Researcher: The target is the acetolactate synthase small subunit from a Candidatus Saccharibacteria bacterium: MKREGDHTYTLTLHVWNRPGVLVRCAQVFNRRSHNIESLHVTASGDEDISIMTITAFGKPAKMHQIVMQLQKIIDVKSVAEHQEA

The starting nanobody, numbered sequentially along its chain, is: DVQLVESGGGLVQPGGSLRLSCAASGRISSDDLMGWFRQAPGKEREFVVAIMWGGLIIDAVSLEGRFTISRDNAKNTVYLQINSLRPEDTAVYYCASVDLGLHNSFDVNTHYDYWGQGTLVTVSS

Backbone model:
């Protein structure tokens, strides 16, 4: 649910293609009680790497904290954050 | 395997409300994502909303806040509250589940492993 002062964010993650990485990323949002708008994980052209796309609403400071937590997950290689209008 | 049984469908008048239930049984994981879909006559099945047993909600924002998902972990049941019902909400509503811990590719709109038989909601015209 989008609230006043919220922005739409698209997070693009490159992750090792291993079971459980999807759940661990989703749990970062869950532990902070932060709903997700969409979730998609697909192949990248490298068999070992998947691309995960998560969209969510939130305030900049909270989204930055989520990005920092995602970056600490062992199987997460990178996180790119994009704030939409 | 997981078995899903929907209930709570019926005939309602426009502007009314209805609560659907989806009881899950079998091999249930805390990593399961439970989703609601609907299929109107002659239309493709569409995603409504989903919830993990831990409480994370994935919500396809286009539904104007009229659809609310909740869960009762003790009963392994998720609920879909539908408010301000309109004739276009007439559809068979399906519960679906997927164990996210078992997958390394996923699209919340399409990739569910287990499906219920559906419960019909009819909103009178």

Modeller: Every structure and outcome here is a computational prediction, and none comes from an assay.

Researcher: In the first round, is Gly55Pro with Ser105Gly a favourable change to the binder?

Modeller: No, it is predicted to be unfavourable. Originally, Gly55 in CDR2 only grazes target Asn30, and Ser105 in CDR3 grazes target Val41. The variant has no reliable placement. Proline restricts a backbone and glycine loosens it, so either could disturb its loop.

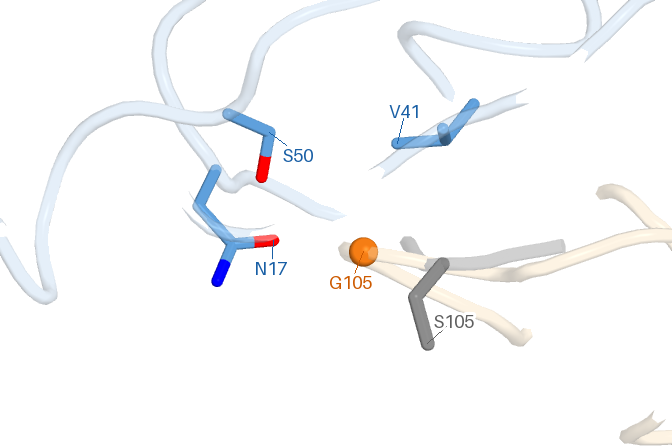
Ser105Gly near target Asn17, Val41 and Ser50, with the old side chain gray, the new one orange and target residues blue. Dashes in these pictures mark polar contacts in a single prediction; the text goes by what most predictions agree on, which may be fewer bonds.

Researcher: Would Phe106Ser hurt how the binder sticks?

Modeller: Yes, it's predicted to hurt. Phe106 in CDR3 rests against target Leu22 and Leu39 and forms a backbone hydrogen bond with target Val41. With serine, no dependable pose emerges, probably because a small polar side chain cannot cover those leucines.

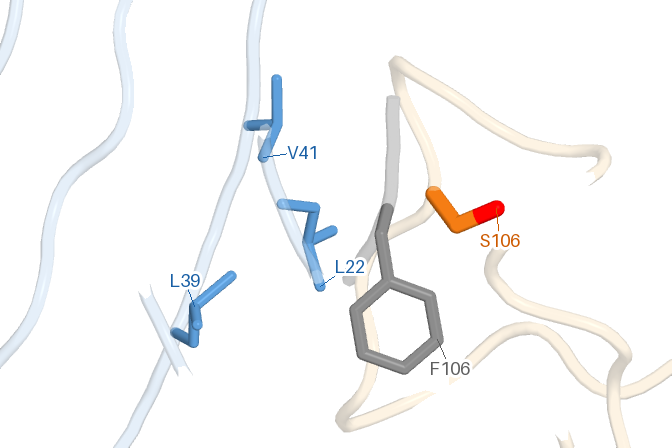
Phe106Ser with target Leu22, Leu39 and Val41.

Researcher: Would a variant with Asp59Gly and Asp107Asn be preferred over the running best?

Modeller: Yes, it is predicted to bind far better, and becomes the running best. In CDR2, Gly59 keeps the aspartate's backbone bond to target Ile36 and adds one to target Glu37. In CDR3, Asn107 lies against target His40 as its predecessor does, while binder Asn104 gains contact with target Arg18. Removing negative charge near Glu37 may ease repulsion, but neither substitution is isolated.

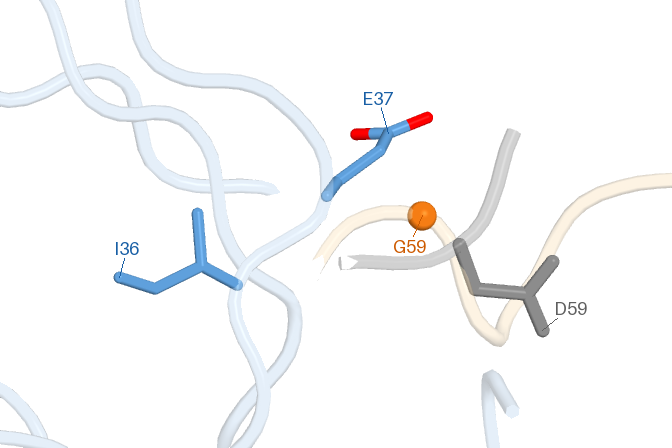
Asp59Gly with target Ile36 and Glu37.

Researcher: Is binding worse or better with Leu56Ala?

Modeller: Far worse, by prediction. Leu56 in CDR2 nestles against target Ala26, Phe29, Asn30 and Ile36, with a backbone hydrogen bond to Asn30. Alanine retains only a contact with Asn30. In this setting, its methyl group seems to leave a largely hydrophobic patch uncovered.

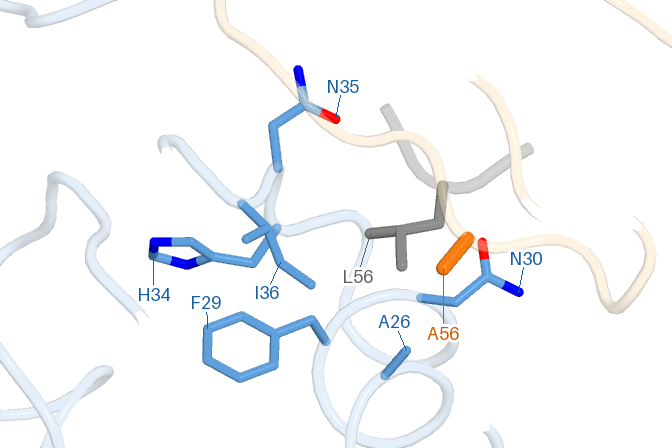
Leu56Ala with target Ala26, Phe29, Asn30, His34, Asn35 and Ile36.

Researcher: Are Gly54Met, Leu100Pro and Asn104Gly together expected to increase affinity?

Modeller: No, a decrease is expected. In CDR2, Met54 reaches target Ala26, Gln27 and Asn30, where glycine only brushes Asn30, and binder Met52 gains target Ala26. In CDR3, Pro100 keeps the leucine's contact with target Leu22, but Gly104 gives up the asparagine's hydrogen bond to target Asn17. Binder Asp31 also leaves target Val23, and Ser105 loses a hydrogen bond to target Val41. The losses apparently outweigh the gains.

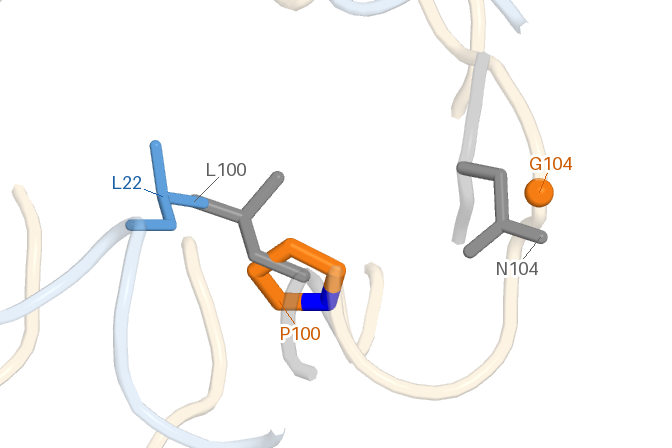
Asn104Gly and Leu100Pro with target Leu22, the old binder laid onto the new pose.

Researcher: How does Ile57Leu plus Phe106Glu stack up against the running best?

Modeller: Far behind it in predicted binding, with no trustworthy pose. Ile57 in CDR2 touches target Asn35 and pairs its backbone with target Ile36. Leucine is a mild change there, whereas glutamate puts charge where Phe106 meets the target's leucines. That makes glutamate the likelier, though unproven, cause.

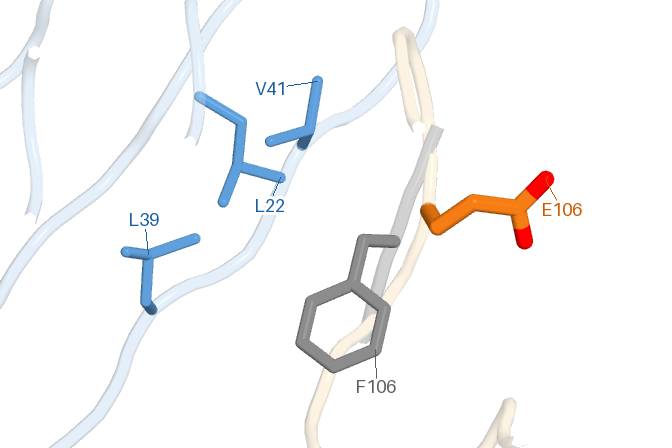
Phe106Glu with target Leu22, Leu39 and Val41.

Researcher: Is the combination of Gly54Gln, Leu56Asp and Phe106Val favourable?

Modeller: No, it is predicted to be strongly unfavourable, and its placement is unresolved. Aspartate brings charge to the patch around target Phe29, valine has less reach than Phe106, and glutamine adds bulk beside target Asn30. Weakening hydrophobic contacts in both loops plausibly explains it.

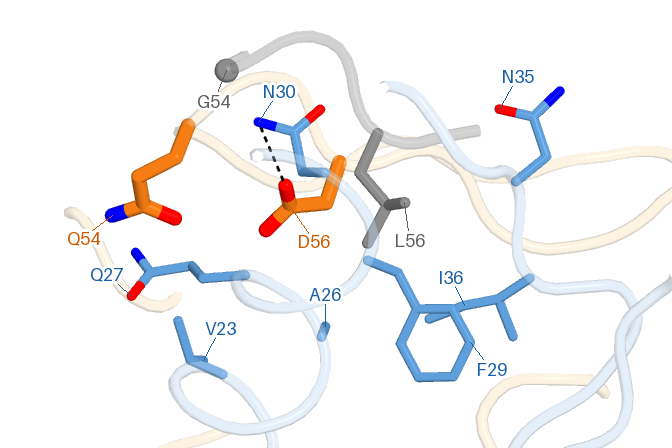
Leu56Asp and Gly54Gln with target Val23, Ala26, Gln27, Phe29, Asn30, Asn35 and Ile36.

Researcher: Would Leu56Met with Leu100Val hurt?

Modeller: Yes, it's predicted to hurt badly. The original leucines meet the target's Phe29 patch and Leu22, respectively, and the variant finds no convincing pose. Both replacements are hydrophobic, so shape may matter: methionine is longer and more flexible, valine shorter.

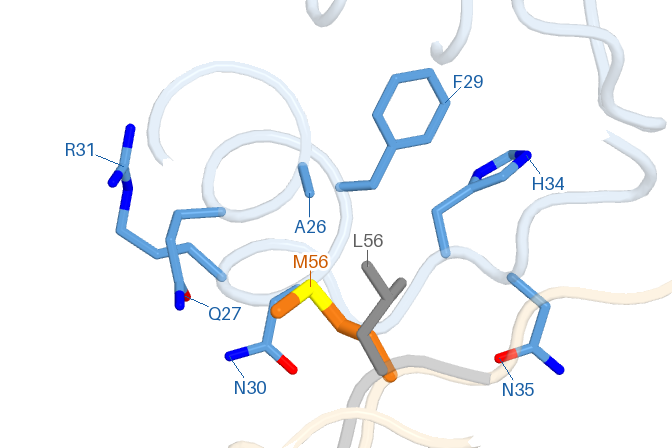
Leu56Met near target Ala26, Phe29 and Asn30, the variant laid onto the earlier design's pose.

Researcher: Would a variant carrying Leu56Ile, Asn104Val and Val108Thr be preferred?

Modeller: No, the running best is predicted to bind far better, and the variant cannot be placed reliably. Isoleucine shifts the branch point beside target Phe29, valine cannot supply Asn104's side-chain hydrogen bonding near target Asn17, and threonine adds polarity where Val108 in CDR3 meets target Leu39. Any of these could contribute.

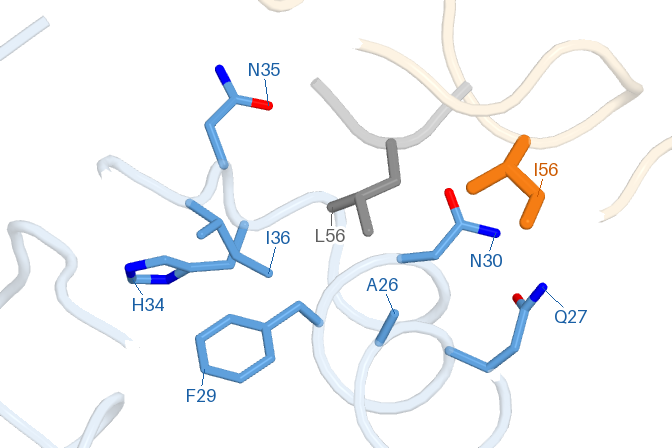
Leu56Ile near target Phe29, Asn30 and Ile36, the variant laid onto the earlier design's pose.

Researcher: Is binding worse or better with Val108Leu alone?

Modeller: The prediction is worse. Val108 both touches target Leu39 and pairs with its backbone, whereas leucine hardly reaches it. Binder Ser105 also loses its bond to the backbone of target Val41. Valine favours an extended backbone, which may suit pairing with this target strand.

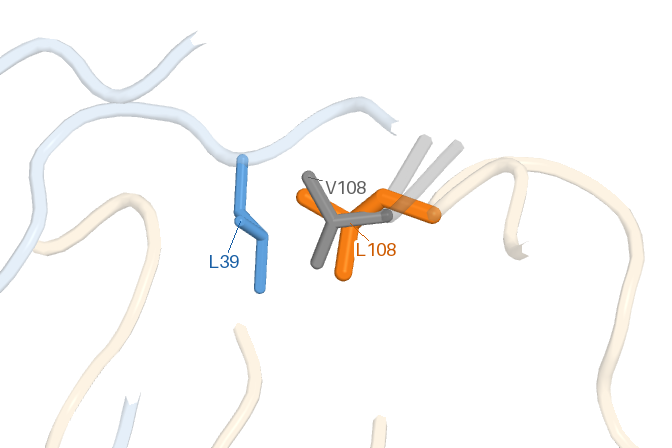
Val108Leu with target Leu39.

Researcher: Are Gly54Ser, Leu56Phe and Ile57Val expected to raise affinity?

Modeller: No, a large decrease is expected, and no credible pose remains. Serine reduces flexibility near target Asn30, phenylalanine may crowd the patch Leu56 occupies, and valine trims the side chain beside target Asn35. Their individual effects cannot be separated.

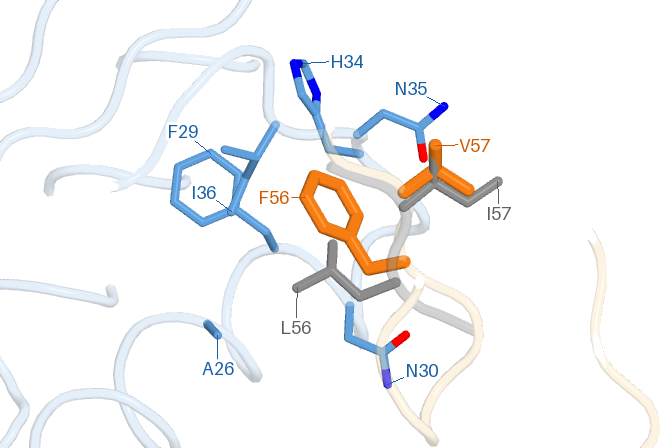
Leu56Phe and Ile57Val near target Phe29, Asn30, Asn35 and Ile36, the variant laid onto the earlier design's pose.

Researcher: How does Ser105Val compare with the running best?

Modeller: It comes out ahead in predicted binding and is carried forward. The contacts don't explain why: serine's hydrogen bond to the backbone of target Val41 gives way to a glancing touch, and binder Asn104 loses target Arg18. Valine might steady the local backbone, but that is conjecture.

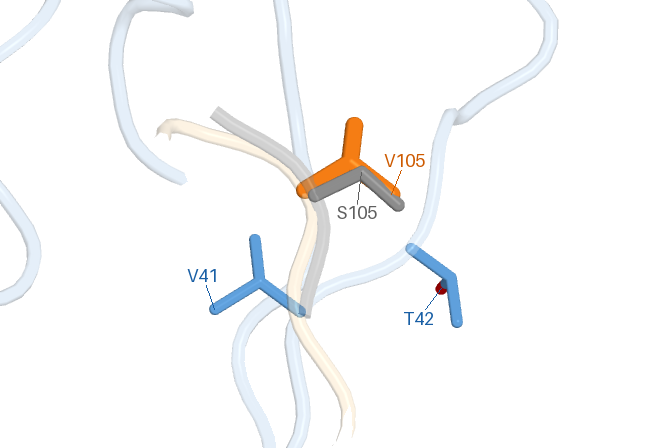
Ser105Val with target Val41 and Thr42.

Researcher: Are Asp31Glu, Leu56Lys and Asn104Ser a favourable set?

Modeller: No, the prediction is strongly unfavourable, with no settled pose. Glutamate lengthens the CDR1 residue touching target Val23, lysine brings charge to the Phe29 patch of the target, and serine may be too short to reach target Asn17 as Asn104 does.

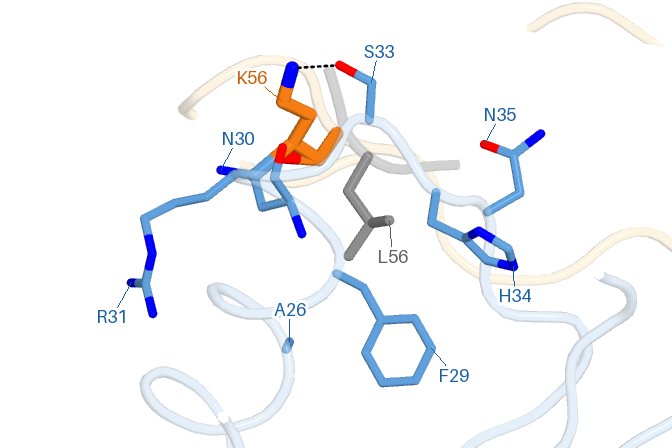
Leu56Lys near target Ala26, Phe29, Asn30, Arg31 and Asn35.

Researcher: Would Gly101Leu, Asn104Phe and Phe106Gly hurt?

Modeller: Yes, they are predicted to hurt considerably. In CDR3, Gly101 skims target Pro19, Gly20 and Val23, while leucine makes no lasting contact. Phe104 lies against target Val41, giving up the bond to target Asn17. Gly106 keeps the backbone bond to Val41 but loses both target leucines, suggesting that backbone pairing cannot substitute for the ring.

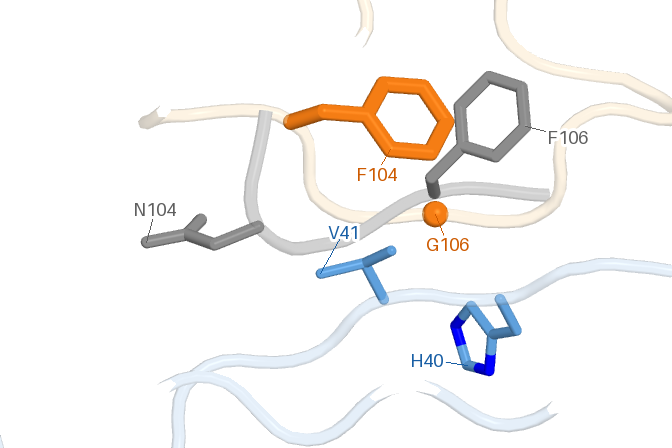
Phe106Gly and Asn104Phe with target His40 and Val41, the old binder laid onto the new pose.

Researcher: Would the Ile58Leu variant be preferred?

Modeller: No, the running best is predicted to bind better. This CDR2 leucine keeps isoleucine's contact with target Ile36 and adds target Leu39, but binder Ile57 loses a backbone hydrogen bond to target Asn35. The extra contact may come at the cost of backbone alignment.

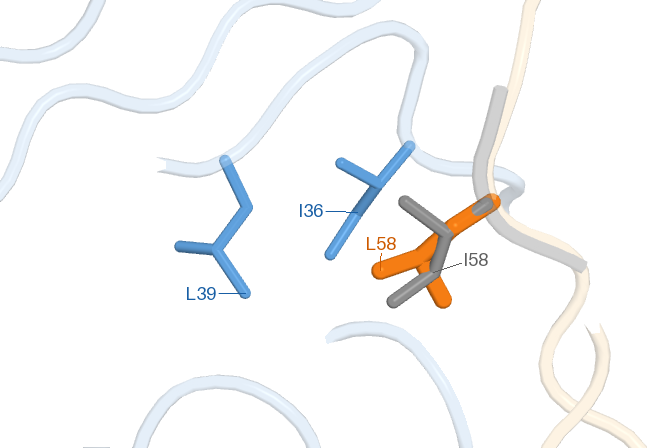
Ile58Leu with target Ile36 and Leu39.

Researcher: Is binding worse or better with Leu56Ala, Ile57Lys and Thr110Val?

Modeller: Better, by prediction, so this becomes the running best. Ala56 gives up the leucine's broad contacts but still touches and hydrogen-bonds to target Asn30. Binder Met52 now meets target Ala26 and Asn30, and Gly55 gains a backbone bond to Asn30. Lys57 preserves the isoleucine's links to target Asn35 and Ile36. Neither residue at CDR3 position 110 has sustained target contact.

Leu56Ala alone is very costly in the fourth round, so context matters. Met52 and Gly55 may compensate here, but no single substitution can take the credit.

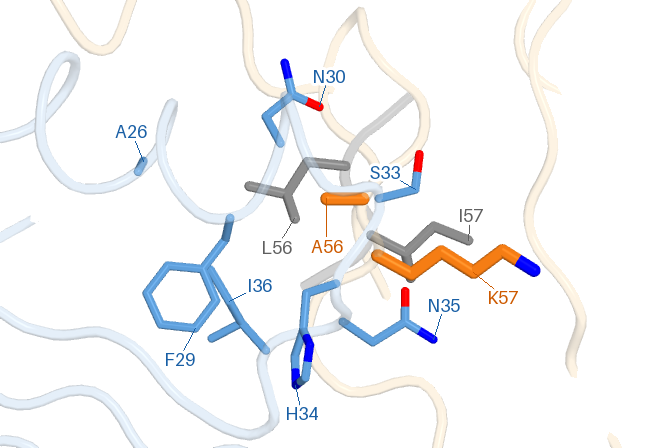
Leu56Ala and Ile57Lys near target Ala26, Phe29, Asn30, Asn35 and Ile36.

Researcher: Are Ala56Val, Gly101Leu and His103Lys expected to increase affinity?

Modeller: No, a decrease is expected. Val56 extends to target Ser33, His34 and Asn35, but lacks alanine's backbone bond to target Asn30. Binder Gly55 loses its bond there too, as does Asn104 with target Asn17. CDR3 positions 101 and 103 remain marginal contacts, so the lost hydrogen bonds seem the likelier explanation.

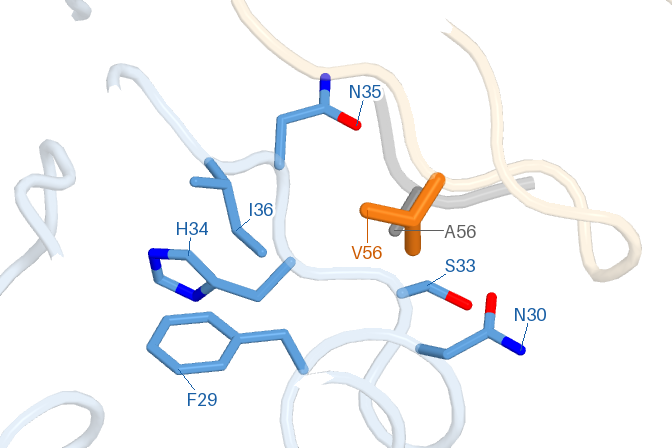
Ala56Val with target Phe29, Asn30, Ser33, His34, Asn35 and Ile36.

Researcher: How does a variant with Lys57Ile, Asn104Asp and Asn107Asp stack up?

Modeller: Far behind in predicted binding, without a dependable pose. It removes the lysine beside target Asn35 and puts acids where the asparagines meet target Asn17 and His40. Aspartate also lacks asparagine's hydrogen-bond donor. The shift toward negative charge may be unwelcome, though nothing isolates it.

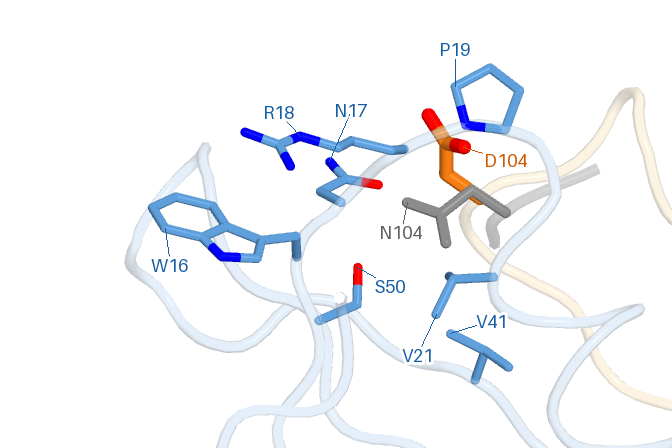
Asn104Asp near target Asn17, Arg18, Pro19 and Val41.

Researcher: Is Val108Leu favourable on the present running best?

Modeller: No, it is predicted to be strongly unfavourable. Leucine touches target Leu39 this time, but again lacks valine's backbone pairing. Binder Asn104 gains target Pro19 while losing its bond to target Asn17. Both rounds with this substitution suggest that it disturbs CDR3 beyond its own position.

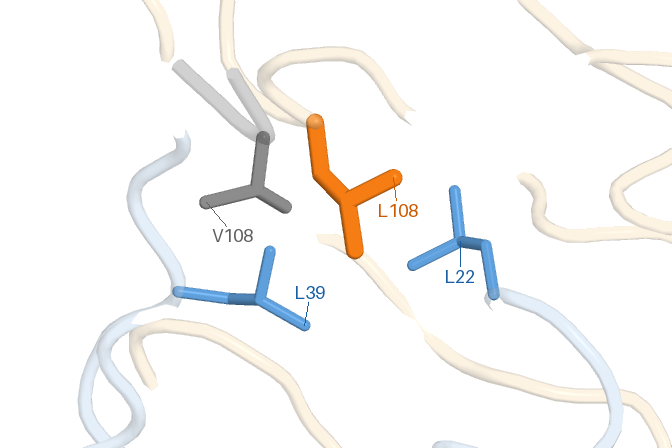
Val108Leu with target Leu22 and Leu39.

Researcher: Which design is best overall?

Modeller: The one carrying Leu56Ala, Ile57Lys, Asp59Gly, Ser105Val, Asp107Asn and Thr110Val. It is predicted to bind far better than the start, with moderate confidence in its interface. Its sequence is: DVQLVESGGGLVQPGGSLRLSCAASGRISSDDLMGWFRQAPGKEREFVVAIMWGGAKIGAVSLEGRFTISRDNAKNTVYLQINSLRPEDTAVYYCASVDLGLHNVFNVNVHYDYWGQGTLVTVSS

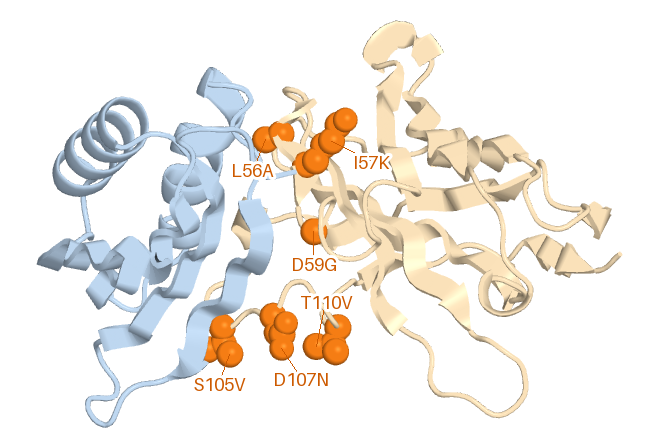
The final complex, with the target pale blue, the binder pale orange and side chains that differ from the start as orange spheres.

Researcher: What does this target want from a binder?

Modeller: The predictions favour backbone pairing with its strand residues, supported by well-fitted hydrophobic side chains. Binder positions 57 and 59 pair with target Ile36, position 108 with Leu39, and position 106 with Val41. They favour phenylalanine at 106 to cover the target's leucines, and β-branched Ile58 and Val108 over leucine.

Around target Asn30, they favour small residues at binder positions 54 to 56, hydrogen-bonding through their backbones, with Met52 against target Ala26. Position 56 prefers leucine in the earlier setting, and alanine succeeds only alongside Lys57, Val105 and Val110. Elsewhere, the favoured design keeps Asn104 for target Asn17, Leu100 for target Leu22 and Val23, and framework Val61 against target Glu37 and Phe57.

The predictions argue against shrinking Phe106 and, less directly because those substitutions come in groups, against charge at 56 or 106, acids at 59, 104 and 107, and replacing Asn104. Above all, they discourage gaining side-chain contact at the expense of the hydrogen bonds that align the two loops.